# Mutations in a minibinder against a chemoreceptor zinc-binding domain

Target, a chemoreceptor zinc-binding domain-containing protein from Cyanophyceae (possibly one domain of it): MVNFSLAKAKHAIWNVKLTTFIGCNNAAAPENCLVSYRDCQFGKWLYTQGLSGYRTLAEMREIELVHRQLHQMALEVIQLKEANQIQMAQEKVIEMQIVSQRMMQLMDKVAQTATVSSQN

Starting minibinder, 83 residues: SEEKKKIIKEIFKEILDVLIILYGNQGSKIIKKFKKIFKRYEKKEKKMSEKELKLTEKRLAKLAEAASKYDEKEIDEVLKDFE

Structure prediction before any mutation:
């Protein structure tokens, strides 16, 4: 059984770590904030279990697209902070949070579909 | 399974890191309560049923989501459910 709850937790943790990097002048090394879309803990779940289990669902394909979009936006946020454009980085994070909420809603839909299928 | 328990433990540790970043300079009651919950999980994990593990996973996901919104009230509510 694919574990959507833990996948959502991994994504939420990633979001907080990126957001706190922007607001903290003593931010940790870029490694905590510079993880490729395949190498973050959500990405590892997605490409090893999520897509292999639920590839045929349109919502799962959309999750993959949105996840890659989030990582591109995260790179932009990091570049803006490194350029000392903190207000612009914060504005980009707000956009990311909207996209992240959409991904979380898609995750809920896929999980609901998976639950119905296993009960039947 | 042992893999699921490993992942749950990793998420506990990561949420603790997040809570320390958010509240750690003040001796936060949130951090103290979460540490107590984590210790309780570590003592109980070998005896936990699949239903109990699923509930733990759901609560960890809710807690991580609340932290991502910086919603201290929601964090407190989820911690109460954990108790």
């Amino acid at each position: 059984m694919v574990n959507f709850s833990l996948a959502k937790a991994k994504h939420a943790i990633w979001n907080v770590k990126l957001t706190t990097f922007i607001g903290c002048n003593n931010a940790a090394a870029p490694e905590n904030c510079l993880v490729s879309y395949r190498d973050c803990q959500f990405g590892k779940w997605l490409y090893t279990q999520g897509l292999s289990g639920y590839r045929t669902l349109a919502e799962m394909r959309e999750i993959e697209l949105v996840h890659r979009q989030l990582h591109q936006m995260a790179l932009e946020v990091i570049q803006l902070k490194e350029a000392n454009q903190i207000q612009m980085a914060q504005e980009k994070v707000i956009e990311m949070q909207i996209v992240s909420q959409r991904m979380m809603q898609l995750m809920d839909k896929v999980a609901q579909t998976a639950t119905v299928s296993s009960q039947n | 399974s042992e893999e699921k328990k490993k992942i749950i433990k990793e998420i506990f540790k990561e949420i603790l890191d997040v809570l320390i970043i958010l509240y750690g300079n003040q001796g936060s009651k949130i951090i103290k309560k979460f540490k107590k919950i984590f210790k309780r999980y570590e003592k109980k994990e070998k005896k936990m049923s699949e239903k109990e593990l699923k509930l733990t996973e759901k609560r960890l996901a809710k807690l991580a989501e609340a932290a991502s919104k910086y919603d201290e009230k929601e964090i407190d509510e989820v911690l109460k459910d954990f108790e």

The site lay mainly along one target helix, running from Leu6 past the small Ala9 and Ala12 to Ile13, Val16, Thr19 and Thr20, with Lys10 and Lys17 alongside. The binder covered it with helices 1 and 3 and a loop residue, Tyr70.

All structures and outcomes here were computed, and no affinity was measured. Each mutant was made from, and compared with, the best design so far, called the reference.

## 1. Val18 to Asn

Val18, in binder helix 1, lay against target Val16 and Lys17. With Asn in its place, the modelled interface deteriorated. Asn18 kept only the Val16 contact, while binder Glu14 paired with target Lys17. In this pose the amide had no evident hydrogen-bond partner on the target, which may have left the loss of nonpolar packing uncompensated.

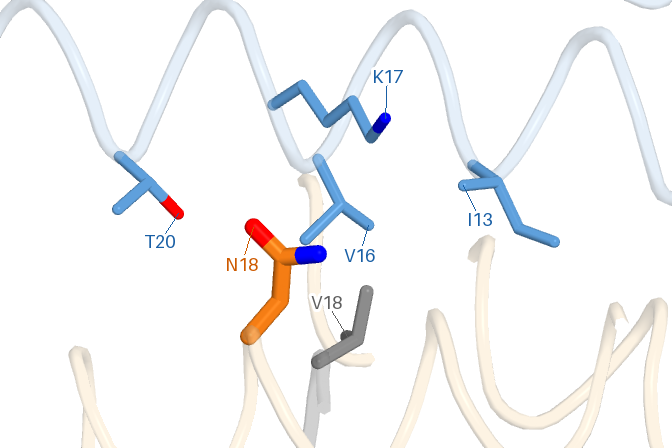
Val18 to Asn, with the old side chain in gray, the new one in orange, and target Ile13, Val16, Lys17 and Thr20 in blue. Here and below, any dashes link polar atoms that lie close in one sampled model; some don't hold up in repeat predictions, and the text doesn't count them.

## 2. Ile11 to Met

Binder Ile11, in helix 1, touched target Leu6, Ala9 and Lys10. Predicted binding was weaker with Met, and the complex could not be modelled reliably. A long, flexible side chain may fit this spot less well than a compact, branched one.

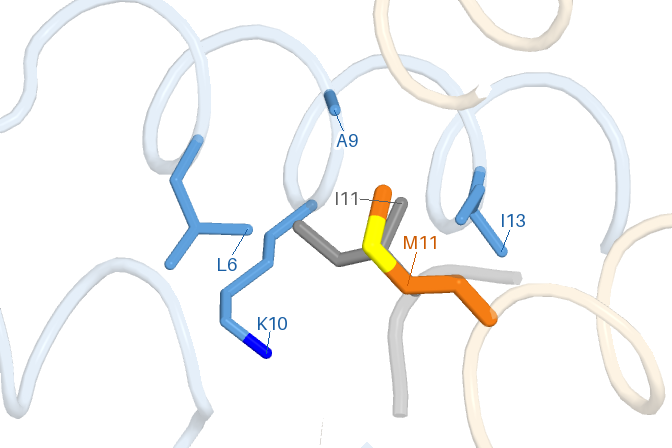
Ile11 to Met beside target Leu6, Ala9, Lys10 and Ile13.

## 3. Glu57 to Gln and Ala64 to Gln

In binder helix 3, Glu57 hydrogen-bonded to target Asn3 and touched Leu6, while Ala64 faced target Ala9. The predicted effect of the two glutamines was strongly negative. No dependable pose emerged. Crowding at position 64 was a plausible cause, but could not be separated from the loss of charge at 57.

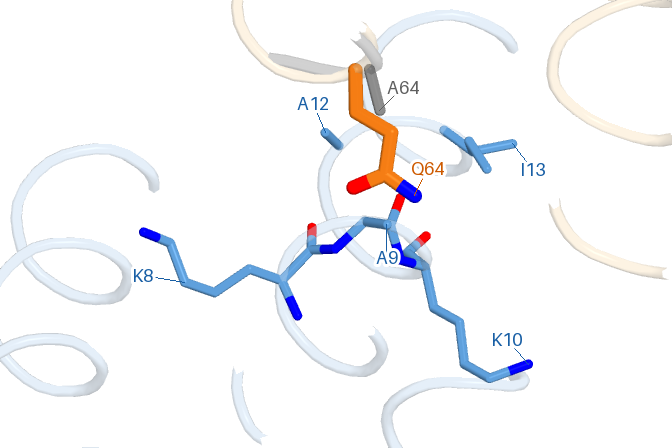
Ala64 to Gln, laid onto the reference pose near target Ala9, Ala12 and Ile13.

## 4. Glu14 to Ser and Val18 to Ala

Binder Glu14 rested on target Ile13 and hydrogen-bonded to Gln41; one turn along helix 1, Val18 met target Val16 and Lys17. Shortening both was expected to reduce affinity greatly. The binder's placement became uncertain, perhaps because too little of helix 1 now reached the target, although neither mutation was tested alone.

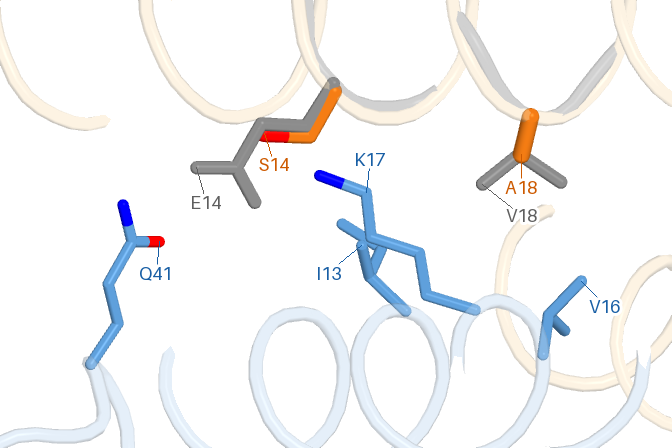
Glu14 to Ser and Val18 to Ala, laid onto the reference pose with target Ile13, Val16, Lys17 and Gln41.

## 5. Ile15 to Leu and Ser68 to Met

Ile15 of binder helix 1 contacted target Ile13, and Ser68 of helix 3 contacted target Ala12. The modelled interface improved, and this mutant replaced the starting design as the reference. Leu15 stayed on Ile13, whereas Met68 stretched across target Ala12, Asn15, Val16 and Ser100. Methionine probably filled space that serine could not reach, though Leu15 may also have contributed.

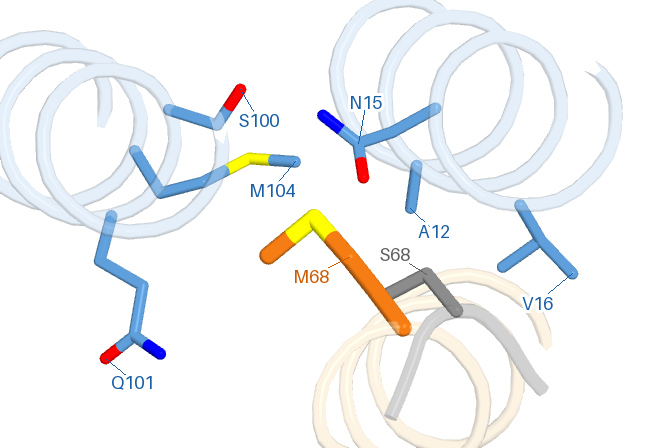
Ser68 to Met among target Ala12, Asn15, Val16, Ser100 and Met104.

## 6. Tyr70 to Arg

Tyr70, in the binder loop after helix 3, leaned on target Thr19. With Arg the modelled interaction got stronger, and the mutation was carried forward. Arg70 hydrogen-bonded to Thr19, suggesting that a flexible donor suited this hydroxyl better than an aromatic ring did. The gain came despite a lost salt bridge between binder Glu10 and target Lys10.

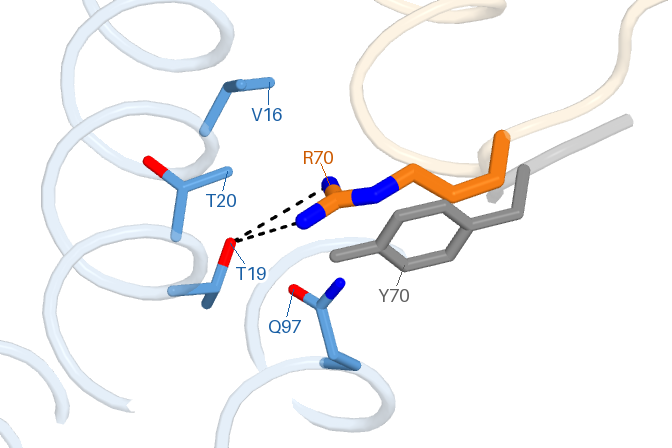
Tyr70 to Arg near target Val16, Thr19, Thr20 and Gln97.

## 7. Leu15 to Met and Arg70 to Tyr

Binder Leu15 touched target Ile13, and binder Arg70 hydrogen-bonded to target Thr19. The pair of mutations had a negative predicted effect. Met15 still reached Ile13, but Tyr70 only packed against Thr19, and binder Met68 left target Ser100. Given mutant 6, the missing hydrogen bond was a likely factor; the role of Met15 remained unresolved.

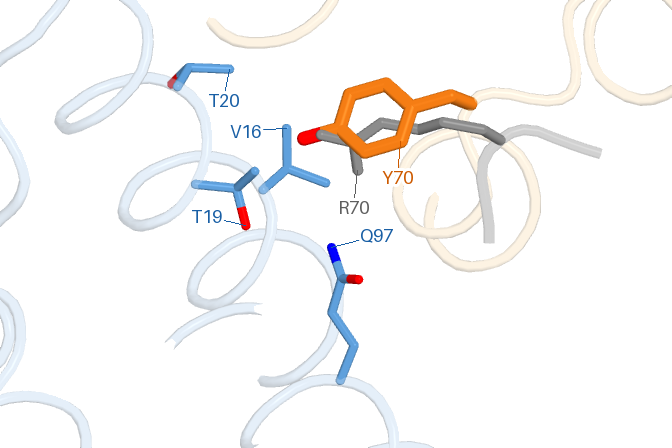
Arg70 to Tyr near target Val16, Thr19, Thr20 and Gln97.

## 8. Ile11 to Tyr and Glu57 to Thr

In the reference, binder Ile11 met target Leu6 and Ala9, while binder Glu57 engaged target Asn3 and Leu6. Predicted binding was weaker for the double mutant. Tyr11 added a contact with target Lys10 and a hydrogen bond to the Leu6 backbone, but Thr57 lacked the bond to Asn3, and binder Ile7 came off Leu6. Either the ring's bulk or threonine's short reach could have been responsible.

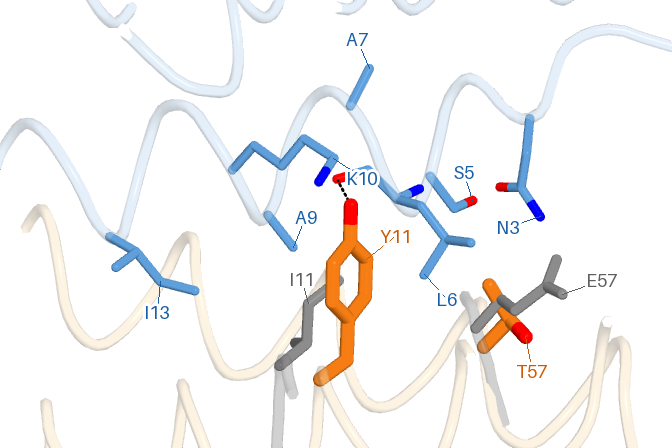
Ile11 to Tyr and Glu57 to Thr around target Asn3, Leu6, Ala9 and Lys10.

## 9. Ile11 to Val

Binder Ile11, still against target Leu6 and Ala9, was trimmed by one carbon. The predicted effect was neutral, so Ile stayed. Val11 touched target Lys10 instead, and a smaller branched side chain seemed adequate.

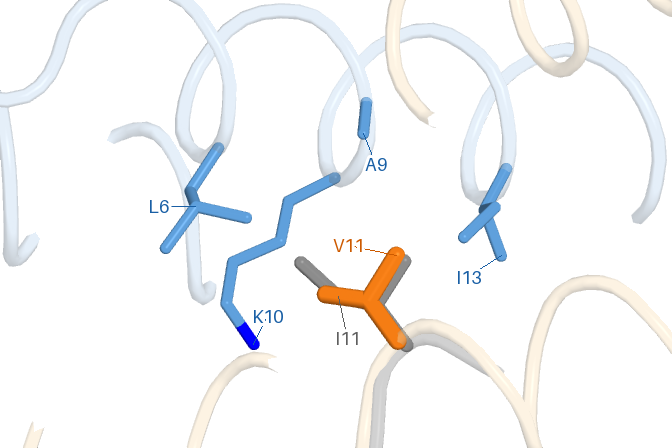
Ile11 to Val beside target Leu6, Ala9, Lys10 and Ile13.

## 10. Glu65 to Asp

Glu65 of binder helix 3 formed a salt bridge with target Lys8, touched Met104 and lay near the like-charged Asp108. The mutation left predicted binding about the same and was not kept. Asp65 retained only the Met104 contact, which binder Met68 lost. Removing an attraction and a repulsion together may have evened out, or both may have mattered little.

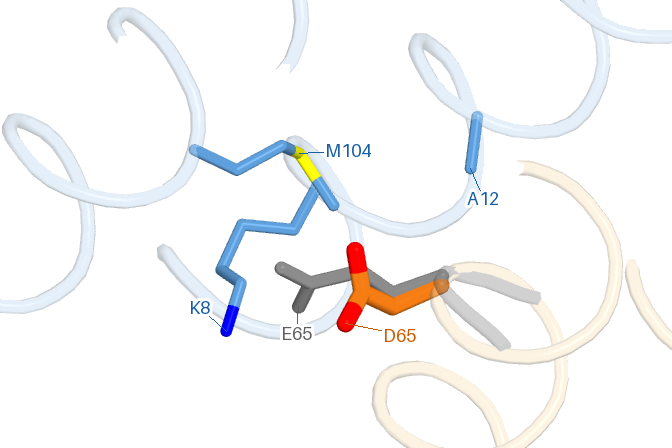
Glu65 to Asp with target Lys8, Ala12 and Met104.

## 11. Lys58 to Val

Lys58, in binder helix 3, only grazed target Ser5. Valine was not expected to alter affinity appreciably, and the reference stood. Val58 was similarly peripheral, which probably explained the indifference to charge and shape.

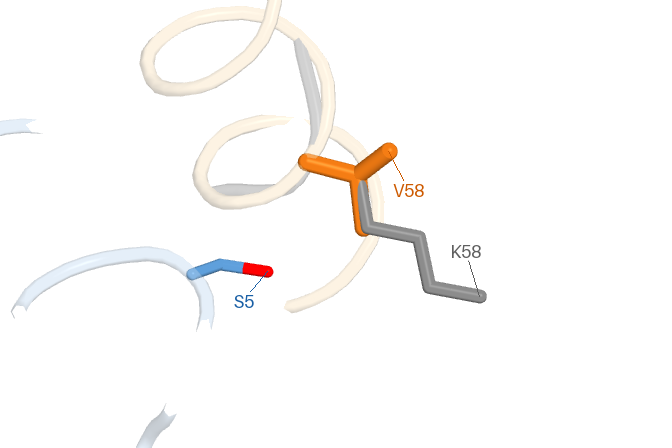
Lys58 to Val near target Ser5.

## 12. Ile7 to Asp

Ile7, early in binder helix 1, sat against target Leu6. Asp was expected to enhance affinity and entered the reference. It kept the Leu6 contact and formed a salt bridge with target Lys10, while binder Ile11 shifted from target Leu6 to Ile13. Pairing a carboxylate with the lysine bordering the nonpolar patch was the likely benefit.

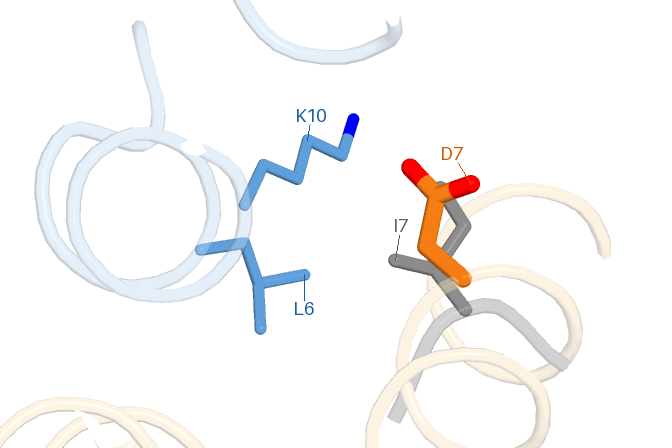
Ile7 to Asp beside target Leu6 and Lys10.

## 13. Arg70 to Glu

This mutation reversed the charge of binder Arg70, the hydrogen-bond partner of target Thr19. The modelled interaction got weaker. Glu70 scarcely reached Thr19, and binder Val18 lost a contact with target Ile13. The shorter, acidic side chain apparently could not replace arginine's reach and donor groups.

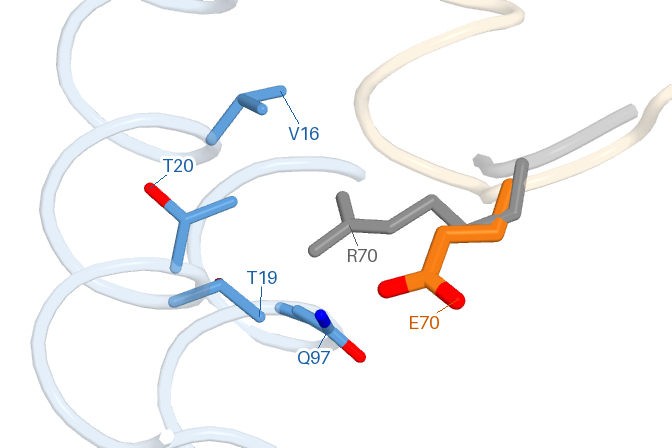
Arg70 to Glu near target Val16, Thr19, Thr20 and Gln97.

## 14. Ala64 to Lys

Binder Ala64 packed directly against target Ala9. With Lys as the sole change, predicted binding was far weaker, and no trustworthy arrangement of the complex was found. Two facing alanines let helices approach closely, probably leaving no room for a long, charged side chain.

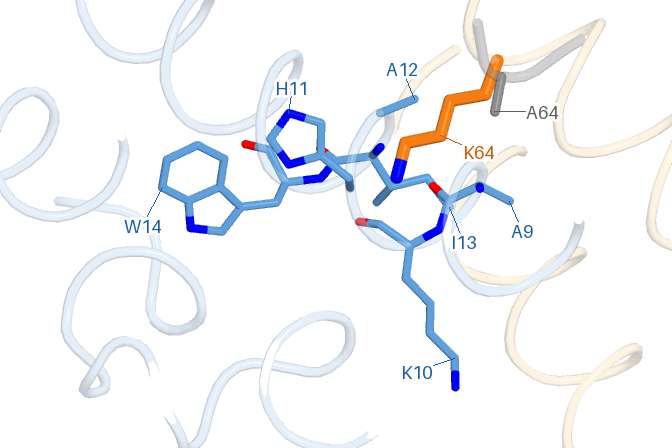
Ala64 to Lys, laid onto the reference pose near target Ala9, Lys10, Ala12 and Ile13.

## 15. Ile11 to Val

With Asp7 in the binder, Ile11 contacted target Ala9, Lys10 and Ile13. The modelled interface was about as good with Val, and Ile was retained. Val11 settled on target Leu6 and Lys10, again suggesting that either branched residue could serve.

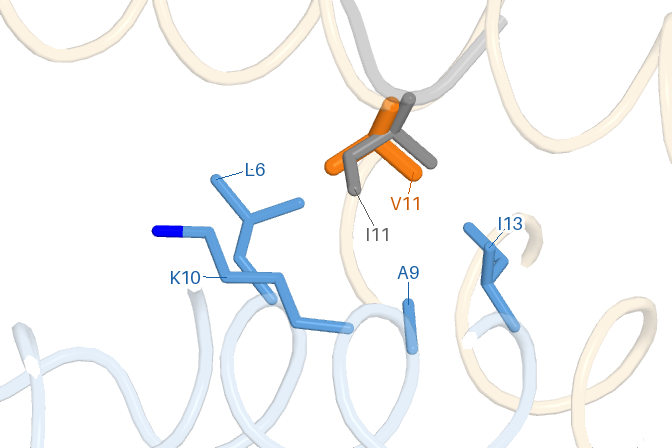
Ile11 to Val among target Leu6, Ala9, Lys10 and Ile13.

## 16. Ala64 to Met

Binder Ala64, opposite target Ala9, received a long nonpolar side chain. The modelled interface deteriorated sharply. Met64 reached target Ala9 and Ala12, and some contacts formed elsewhere, but binder Ile8, Ala61 and Glu65 parted from target Leu6, Ser5 and Met104, respectively. Together with the Lys and Gln mutants, this pointed to bulk wedging the helices apart, whatever its polarity.

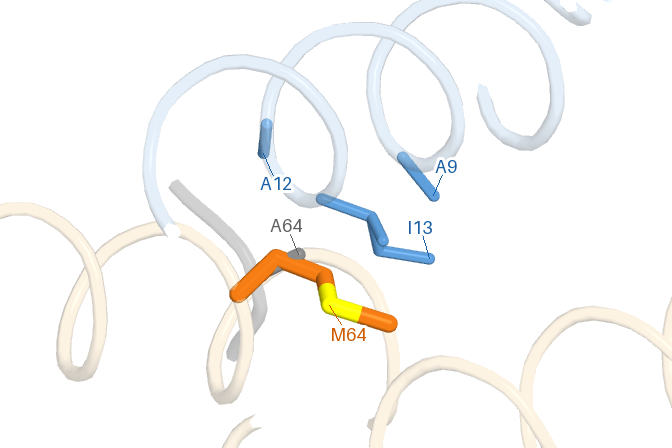
Ala64 to Met facing target Ala9, Ala12 and Ile13.

## 17. Glu65 to Asp

Binder Glu65 still paired with target Lys8 and touched Met104. Shortening it again had a neutral predicted effect, leaving the reference unchanged. The salt bridge disappeared, as did the contact between binder Met68 and target Met104, so neither seemed to contribute much.

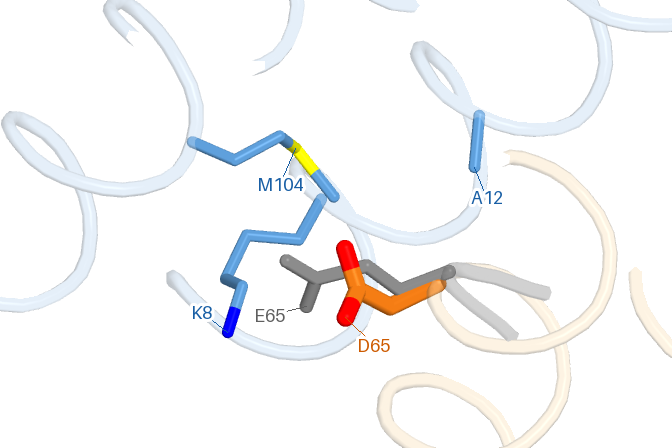
Glu65 to Asp beside target Lys8, Ala12 and Met104.

## 18. Ala67 to Arg

Ala67, late in binder helix 3, made only glancing contact with target Val16. Arg was expected to reduce affinity. It packed against Val16, and binder Glu14 gained a hydrogen bond to target Gln41, but binder Val18, Leu22 and Met68 lost target Ile13, Val16 and Ser100, respectively. The large side chain may have disturbed more packing than it supplied.

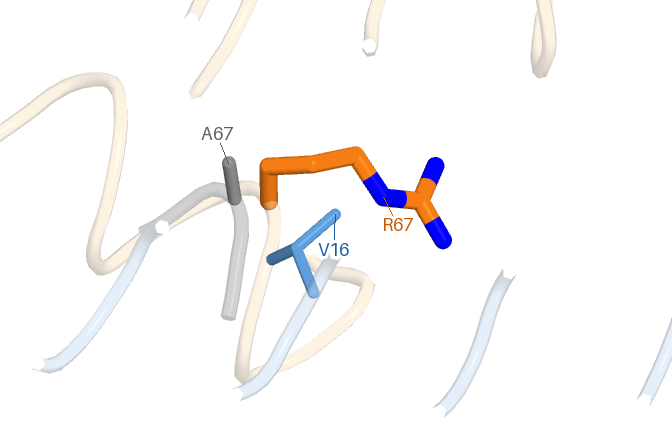
Ala67 to Arg next to target Val16.

## 19. Val18 to Asn

Binder Val18 now touched target Ile13, Val16 and Lys17. Predicted binding was stronger with Asn, and this mutant became the reference. Asn18 lay against target Val16, Lys17 and Thr20 and hydrogen-bonded to Thr20, while binder Leu22 moved from Val16 to Thr20. In mutant 1 the same mutation had lacked this bond and had a negative predicted effect. The intervening mutations may have adjusted the pose enough to give the amide a partner.

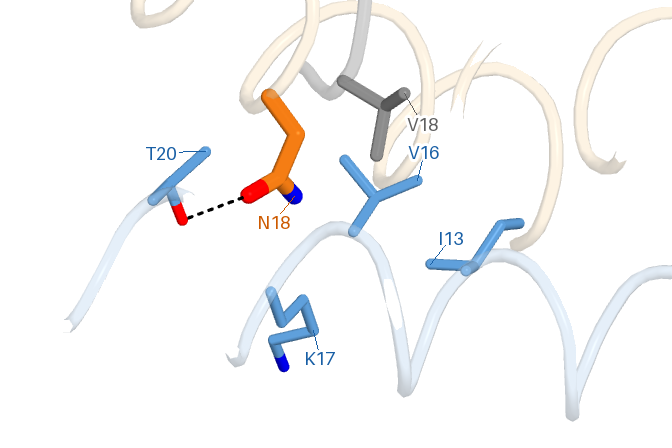
Val18 to Asn among target Ile13, Val16, Lys17 and Thr20.

## The final design

Mutant 19 was the best overall, with far stronger predicted binding than the starting design and a confidently modelled interface. It carried Ile7 to Asp, Ile15 to Leu, Val18 to Asn, Ser68 to Met and Tyr70 to Arg.

Final sequence: SEEKKKDIKEIFKELLDNLIILYGNQGSKIIKKFKKIFKRYEKKEKKMSEKELKLTEKRLAKLAEAAMKRDEKEIDEVLKDFE

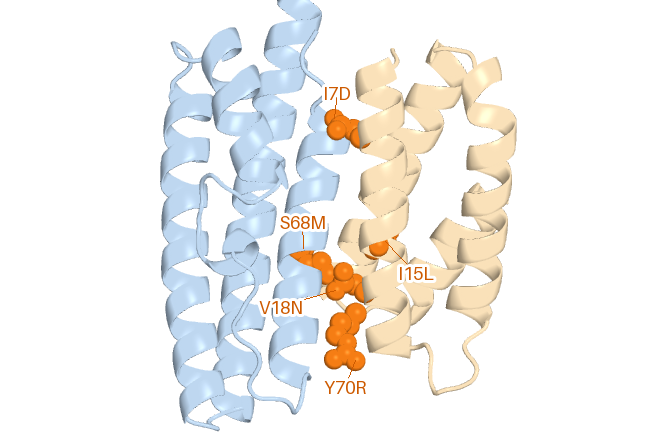
The final complex, with the target in pale blue, the binder in pale orange and side chains that differ from the start as orange spheres.

## What the predictions favored

The predictions favored a close-fitting, nonpolar center. Binder Ile8, Ile11 and Leu15 covered target Leu6, Ala9 and Ile13, with Ile or Val equally acceptable at 11. Binder position 64 needed to stay small opposite target Ala9, whereas 68 had room for Met over target Ala12 and Asn15, a gain seen only together with Leu15.

Around that center, polar side chains were favored when they found a partner: binder Asp7 with target Lys10, and binder Asn18 with target Thr20. Arg was preferred at binder position 70, although its bond to target Thr19 was not evident in the final model. Binder Glu14 and Glu57 ended paired with target Lys17 and Asn3, but were never mutated alone. The substitutions tried at binder positions 58 and 65 mattered little.

Above all, the predictions argued against bulk at binder position 64 and against shortening 14 and 18 together. They also disfavored Met at 11, Arg at 67, Glu at 70, and an Asn at 18 left without a hydrogen bond to the target.